Editing a nanobody against a DUF2093 domain-containing protein

The target is a DUF2093 domain-containing protein from Pseudomonadota: MADIQGLAVLHYDTPHFDVVRPGQFVLCAVSGARIDLEDLKYWSAEFQEAYRGPEEATRSFLEHRGAGFR

The starting binder is a nanobody, numbered sequentially rather than by an antibody scheme: EVQLVESGGGVVQPGGSLRLSCAASGFIYSRKTSYWYRQAAGIERELIASITGYGVTAYVDSVKGRFTISRDNSENTMYLQMNSLRAEDTGLYYCAKIKGPPYYDSDDSDPYIYWGQGTLVTVSS

Predicted structure:
Amino acid sequence: MADIQGLAVLHYDTPHFDVVRPGQFVLCAVSGARIDLEDLKYWSAEFQEAYRGPEEATRSFLEHRGAGFR
Amino acid sequence: EVQLVESGGGVVQPGGSLRLSCAASGFIYSRKTSYWYRQAAGIERELIASITGYGVTAYVDSVKGRFTISRDNSENTMYLQMNSLRAEDTGLYYCAKIKGPPYYDSDDSDPYIYWGQGTLVTVSS
Repeated sequence: MADIQGLAVLHYDTPHFDVVRPGQFVLCAVSGARIDLEDLKYWSAEFQEAYRGPEEATRSFLEHRGAGFR
Repeated sequence: EVQLVESGGGVVQPGGSLRLSCAASGFIYSRKTSYWYRQAAGIERELIASITGYGVTAYVDSVKGRFTISRDNSENTMYLQMNSLRAEDTGLYYCAKIKGPPYYDSDDSDPYIYWGQGTLVTVSS
């Protein structure tokens, strides 16, 4: 269960992100796990989402290719 | 030009239900993380719910168990089902999506977020 009051909203780019709504963490798009901004290492600028780790990032890449992103 | 159009707002009694919709136009991006905000008179817009492309949801505590965010994966349409409405839920409800690099427009009032115009929800007896 996520605590939205501390949830940041970011605009992801490469190699950095910009803060749109200040907060302490984001959620992994795949797992829902909390990722503190200081620990955020994996994201997609194309899909504007963050990942807890490389496994989740890889799963997202493969599933987006299979889902027909437009 | 990308547009988000909210609908489904109205006047209901406490305990009632409404279902809000957010339709996107100008491009189709079915799996992008999307948000609902609301704004009561005299305060800043607040984030109340989000849904990721994988269906991971988050809610502010005041709406958990009463509101459900969802998305039709075959349409660029997001919903907010609001049950057990209270007077405190009164306000303008906005949907929002974060701009991605391939889809930005130069003539928006916000450099990072597409906002809808809002749909009014009034909960009063």

All structures, and all gains, losses and ties in binding, are computed rather than measured.

The first design changes glycine 53 to serine in the binder's CDR2, and will presumably bind far more strongly than the start. Glycine has no stable contact, whereas serine hydrogen bonds to target Glu49 through both backbone and side chain and rests against target Phe69. Binder Thr33 also gains bonds to Glu49. A small hydroxyl group seems well suited to this carboxylate, and the edit is carried forward.

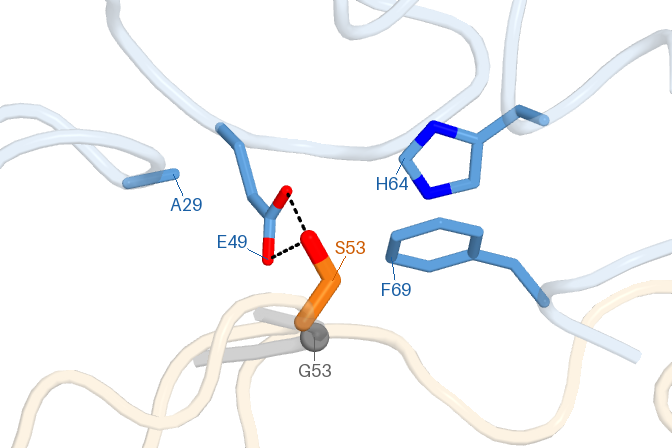
Glycine 53 to serine, with the old residue gray, the new one orange, and target Ala29, Glu49, His64 and Phe69 blue. The close-ups each come from a single predicted structure, whose polar contacts are dashed; some don't hold up in repeat predictions, and the text doesn't count them.

Introduced into CDR3, proline 101 to serine lowers predicted affinity relative to the best design so far. Proline lies against target Ala45, while serine only grazes target Asp13. The ring probably supplies both nonpolar contact and loop stiffness, so proline stays.

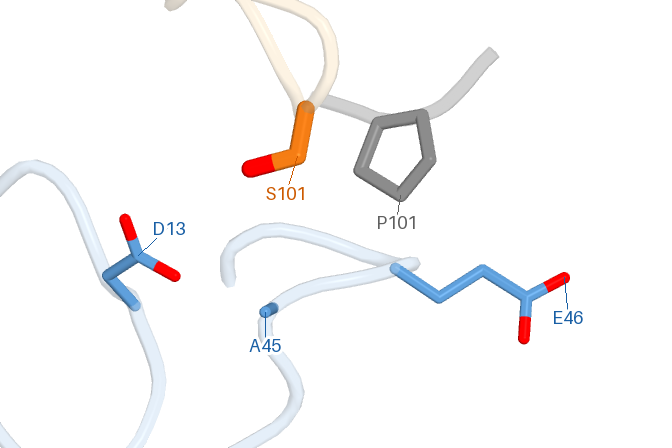
Proline 101 to serine, with target Asp13, Ala45 and Glu46.

Set against the best design so far, isoleucine 28 to threonine in CDR1 is computed to be inferior. A faint contact with target Arg70 disappears. Elsewhere, binder Ala58 and Tyr59 lose target Ile4, although binder Val60 gains target Asp3. The edit is dropped.

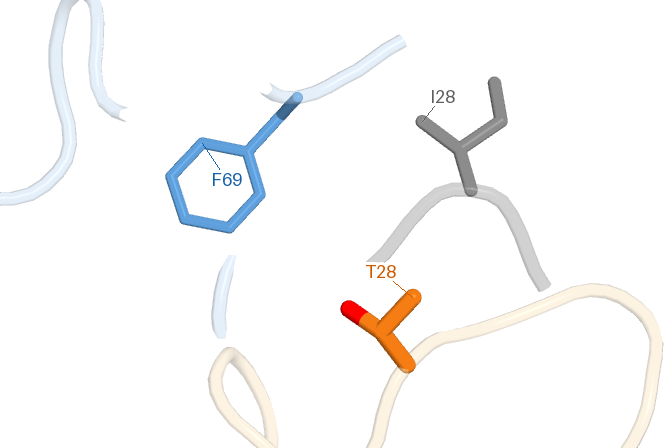
Isoleucine 28 to threonine near target Phe69, with the old binder overlaid on the new pose.

It would seem that threonine 52 to lysine in CDR2 leaves predicted affinity far lower. Threonine sits against target Ala29 and hydrogen bonds to its backbone. The lysine design cannot be placed reliably, so a poor fit for the long, charged chain is only a guess. Threonine stays.

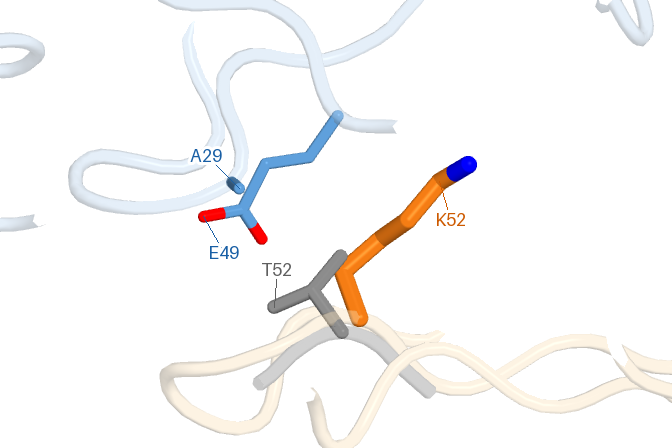
Threonine 52 to lysine, with target Ala29 and Glu49.

With threonine 52 to serine, the binder is predicted to bind less tightly. Serine preserves both interactions with target Ala29, but binder Thr33 loses its packing against target Glu49, and binder Ala58 and Tyr59 lose target Ile4. Threonine is retained, its methyl group perhaps helping to position the loop.

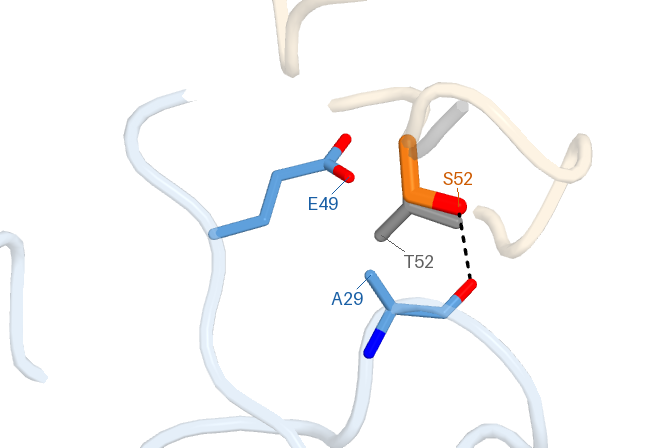
Threonine 52 to serine, with target Ala29 and Glu49.

The isoleucine 28 to valine design is expected to bind more weakly than the best design so far. The shorter chain no longer brushes target Arg70, and binder Tyr54 loses target Arg59. Valine is nonpolar, so preserving that character alone seems insufficient, and isoleucine stays.

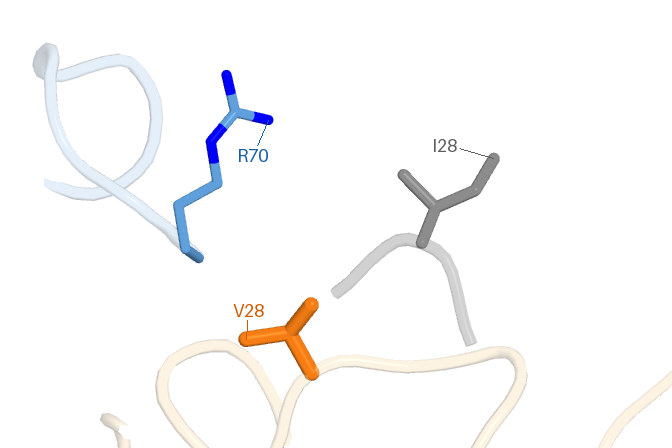
Isoleucine 28 to valine near target Arg70, with the old binder overlaid on the new pose.

Introduced into CDR2, tyrosine 54 to arginine severely compromises modelled affinity. Tyrosine touches target Ala29, Val30, Arg59, Ser60 and Phe69, and both touches and hydrogen bonds to Glu63. Arginine keeps only the packing with Ala29, Val30 and Glu63, while binder Thr33 loses target Glu49. A positive charge near Glu63 apparently cannot replace the broad ring and its hydroxyl, and the edit is rejected.

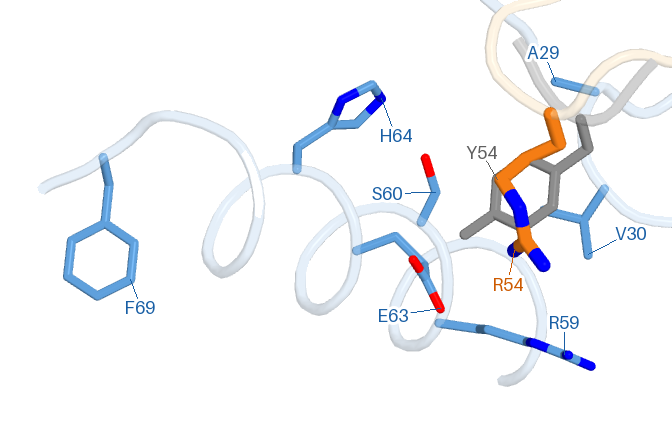
Tyrosine 54 to arginine, with target Ala29, Val30, Arg59, Ser60, Glu63 and Phe69.

Compared with the best design so far, glycine 100 to aspartate in CDR3 has inferior computed binding. Glycine skims target Ala45 and Gln48, and aspartate adds only glancing contacts with target His11 and Glu46. Binder Pro101 gains contacts, but binder Tyr54 and Tyr59 lose some. An acid may be unwelcome near Glu46, or the loop may need the flexibility of glycine, which is kept.

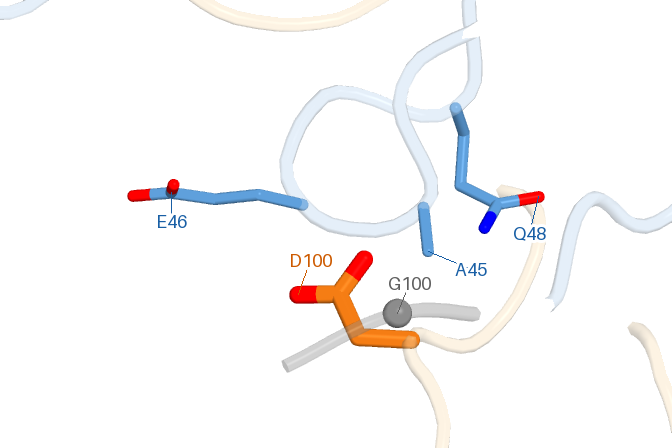
Glycine 100 to aspartate, with target Ala45, Glu46 and Gln48.

The predictions suggest that arginine 31 to asparagine in CDR1 leaves affinity lower. Arginine hydrogen bonds to the backbone of target Gly68 and lies along Phe69. Asparagine meets target Phe47 instead, and binder Thr33 and Ser53 lose their backbone bonds to target Glu49. Reach probably matters here, and arginine stays.

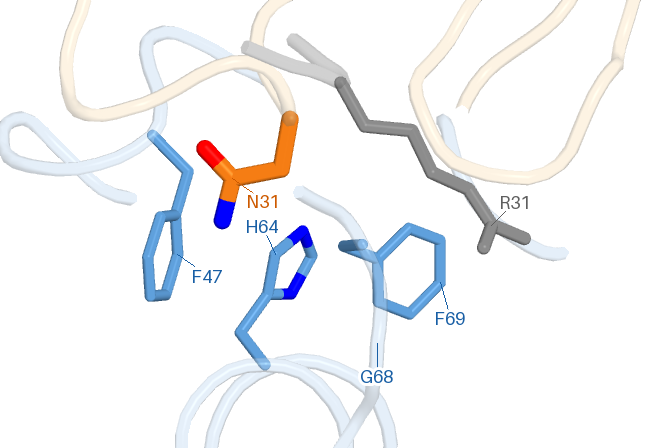
Arginine 31 to asparagine, with target Phe47, His64, Gly68 and Phe69.

With serine 50 to leucine in CDR2, the modelled binder appears to hold on about as tightly. Either residue only skirts target Ile4 and Leu7, and binder Ala58 loses Ile4 after the edit. The extra hydrophobic bulk finds no close partner and is not carried forward.

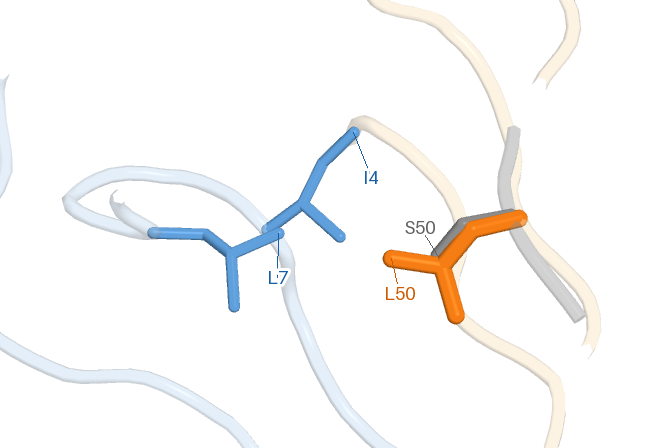
Serine 50 to leucine, with target Ile4 and Leu7.

The isoleucine 98 to glutamine design is expected to show weaker binding. In CDR3, isoleucine nestles against target Val9, His11 and Gln48. Glutamine hydrogen bonds to Gln48 and the backbone of target Leu10, but gives up Val9 and His11, while binder Tyr112 loses packing with target Asp18. The new bonds seemingly do not repay the lost nonpolar contact, so isoleucine remains.

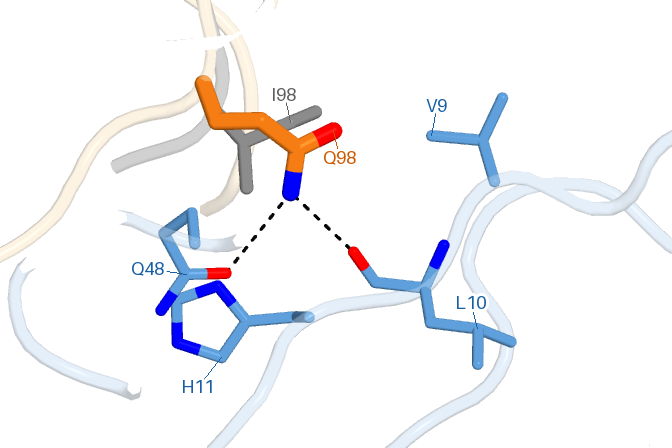
Isoleucine 98 to glutamine, with target Val9, Leu10, His11 and Gln48.

Introduced into the binder, tyrosine 54 to histidine reduces predicted affinity. Histidine still bonds to target Glu63 and touches Val30 and Ser60, but no longer covers Ala29, Arg59 or Phe69. This suggests that tyrosine's wider coverage matters beyond its hydrogen bond. The edit is dropped.

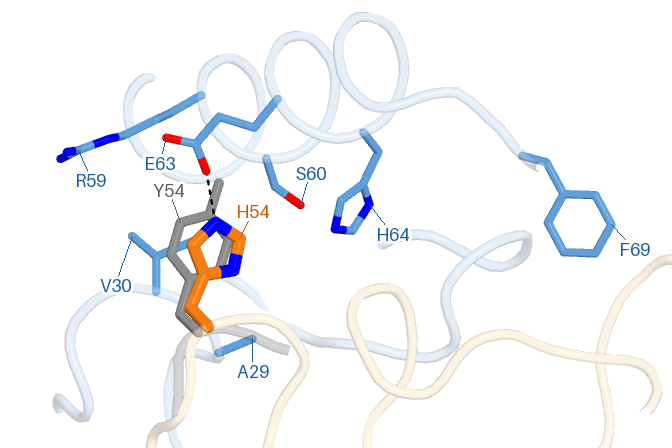
Tyrosine 54 to histidine, with target Ala29, Val30, Arg59, Ser60, Glu63, His64 and Phe69.

Set against the best design so far, valine 56 to tryptophan in CDR2 is computed to be superior. Valine meets only target Gly32, whereas tryptophan spans Ser31 and Gly32 and hydrogen bonds to the backbone of target Val30. A flat ring with an NH donor plausibly suits this stretch of small residues. Although binder Thr33 loses its contacts with target Glu49, Trp56 joins Ser53 in the best design so far.

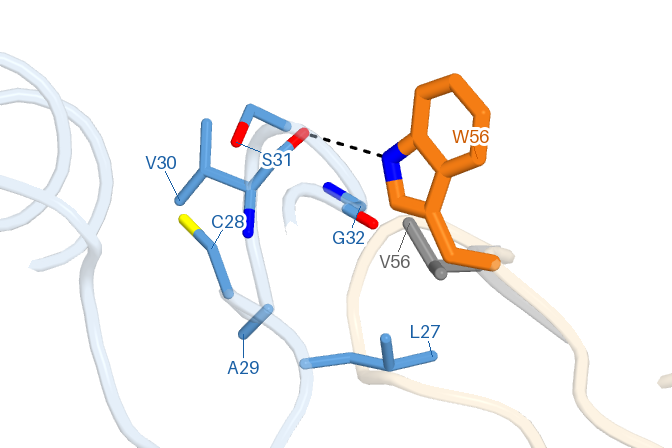
Valine 56 to tryptophan, with target Leu27 through Gly32.

It would seem that serine 53 to asparagine leaves modelled affinity far lower. Serine's hydrogen bond to target Glu49 gives way to marginal contacts with Glu49 and His64. Binder Tyr29 also loses packing with target Glu46, Phe47 and His64, though binder Tyr103 gains a bond to target His11. The amide may be too large for this spot, and serine stays.

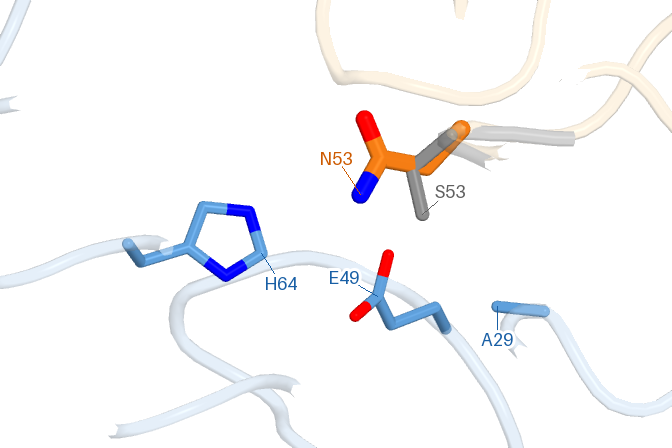
Serine 53 to asparagine, with target Ala29, Glu49 and His64.

With tryptophan 56 to leucine, the binder is predicted to bind much less tightly. No dependable structure emerges, so its contacts are unknown. Like valine, leucine lacks the flat ring and the donor for target Val30, which may contribute. Tryptophan is kept.

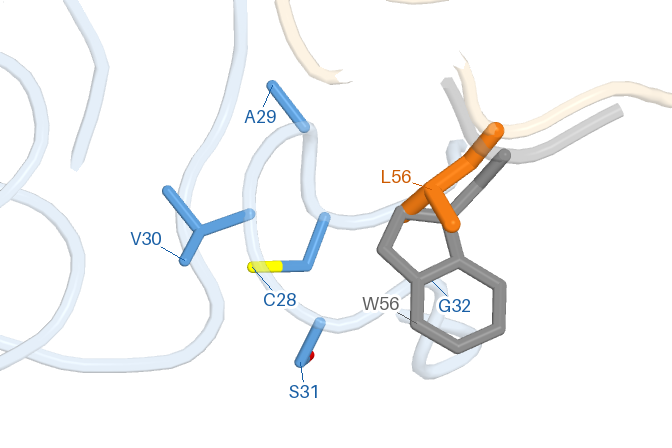
Tryptophan 56 to leucine, with target Cys28 through Gly32.

Tyrosine 54 to histidine, now made alongside binder Trp56, is expected to give far weaker binding than the best design so far. Histidine keeps target Ala29, Val30 and the bond to Glu63, and even adds a backbone bond with Ala29. However, it loses target Arg59, Ser60 and Phe69, and binder Tyr59 loses a backbone bond with target Ala2. Reduced coverage is again a likely cause, and tyrosine stays.

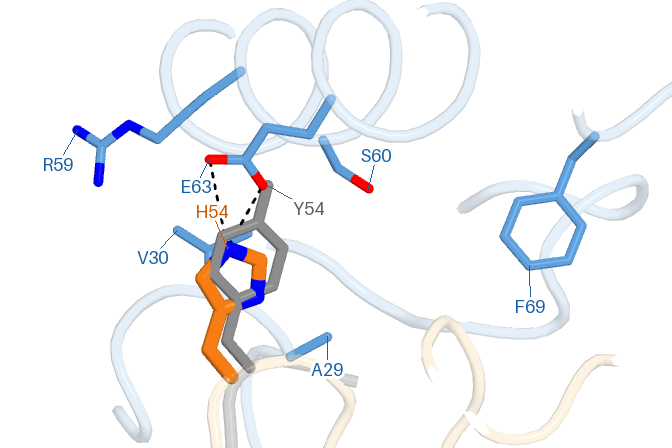
Tyrosine 54 to histidine, with target Ala29, Val30, Arg59, Ser60, Glu63 and Phe69.

Introduced into CDR3, tyrosine 112 to tryptophan roughly conserves predicted affinity. Both rings lie against target His11, Asp18 and Val20, so the larger one reaches nothing new. Tyrosine is retained.

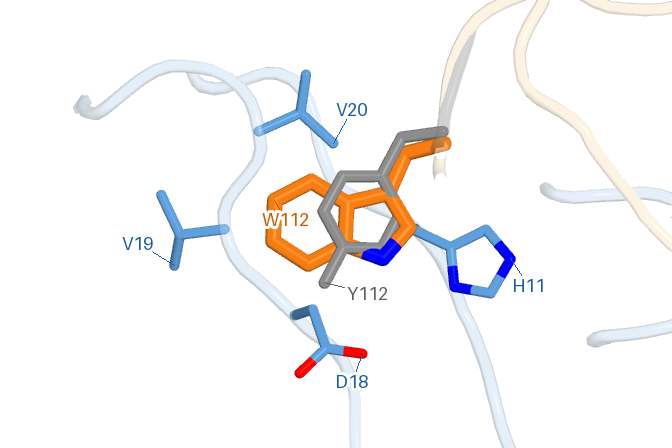
Tyrosine 112 to tryptophan, with target His11, Asp18, Val19 and Val20.

Compared with the best design so far, isoleucine 28 to tyrosine has inferior computed binding. Tyrosine makes fuller contact with target Arg70, but the neighboring binder Tyr29 loses target Glu46 and Phe47. Since smaller residues also fall short, isoleucine may be the size that best seats the rest of the binder. It stays.

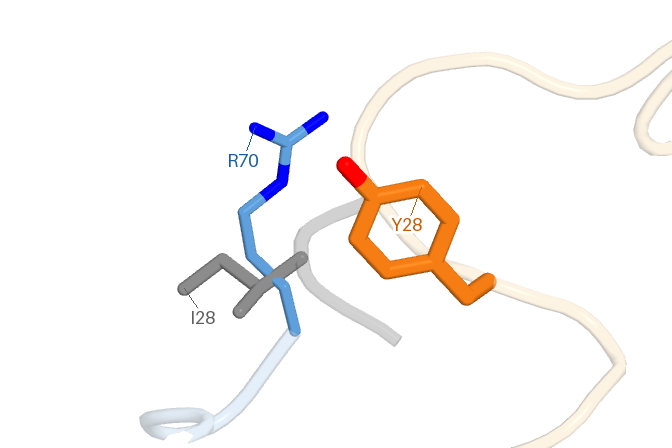
Isoleucine 28 to tyrosine near target Arg70, with the old binder overlaid on the new pose.

The predictions suggest that isoleucine 113 to tryptophan in CDR3 leaves affinity higher. Isoleucine reaches only target Val20, while tryptophan covers both Val9 and Val20. Binder Ile98 also gains Val20, and binder Tyr103 and Tyr112 gain hydrogen bonds to target His11 and Asp18, respectively. The large ring probably fills out a hydrophobic patch on the target's strands, and the edit is kept.

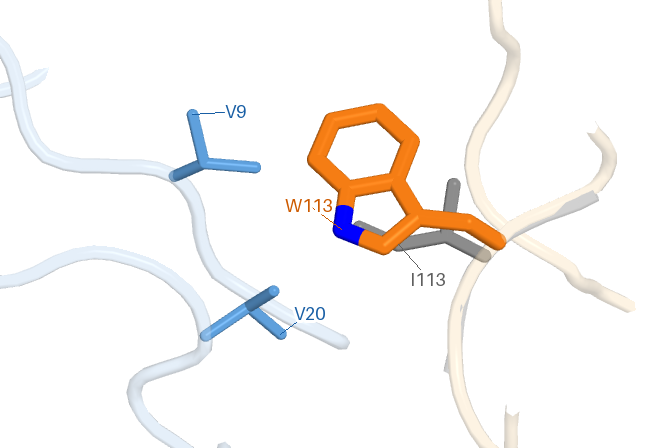
Isoleucine 113 to tryptophan, with target Val9 and Val20.

The best design overall combines Ser53, Trp56 and Trp113, has a confidently modelled interface, and is predicted to bind far better than the start: EVQLVESGGGVVQPGGSLRLSCAASGFIYSRKTSYWYRQAAGIERELIASITSYGWTAYVDSVKGRFTISRDNSENTMYLQMNSLRAEDTGLYYCAKIKGPPYYDSDDSDPYWYWGQGTLVTVSS

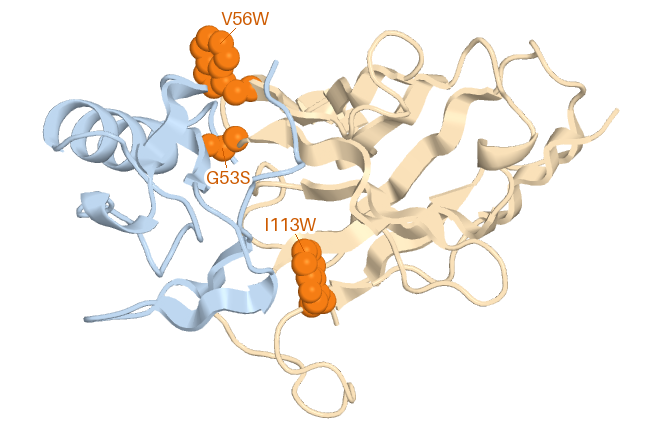
The final complex, with the target pale blue, the binder pale orange and the changed side chains as orange spheres.

Against this target, the predictions favor a CDR2 that pairs small hydroxyl residues with large aromatics. Binder Thr52 bonds to the backbone of target Ala29, and binder Ser53 to target Glu49. Binder Tyr54 bridges target Ala29 and Val30 to the helix bearing Glu63, while binder Trp56 lies along target Val30 to Gly32.

In CDR3 they favor hydrophobic cover for target Val9, His11 and Val20, with isoleucine at binder position 98, tryptophan at 113, and tyrosine or tryptophan at 112. Binder Ile28, Arg31, Gly100 and Pro101 fare better than every replacement tried.

The predictions argue against long positive chains at binder positions 52 and 54, an amide at 53, smaller side chains at 54 and 56, and trading nonpolar contact for hydrogen bonds at 98. Added bulk is favored where it covers more of the target, as at 56 and 113, but a fuller contact alone, as at 28, does not ensure a gain.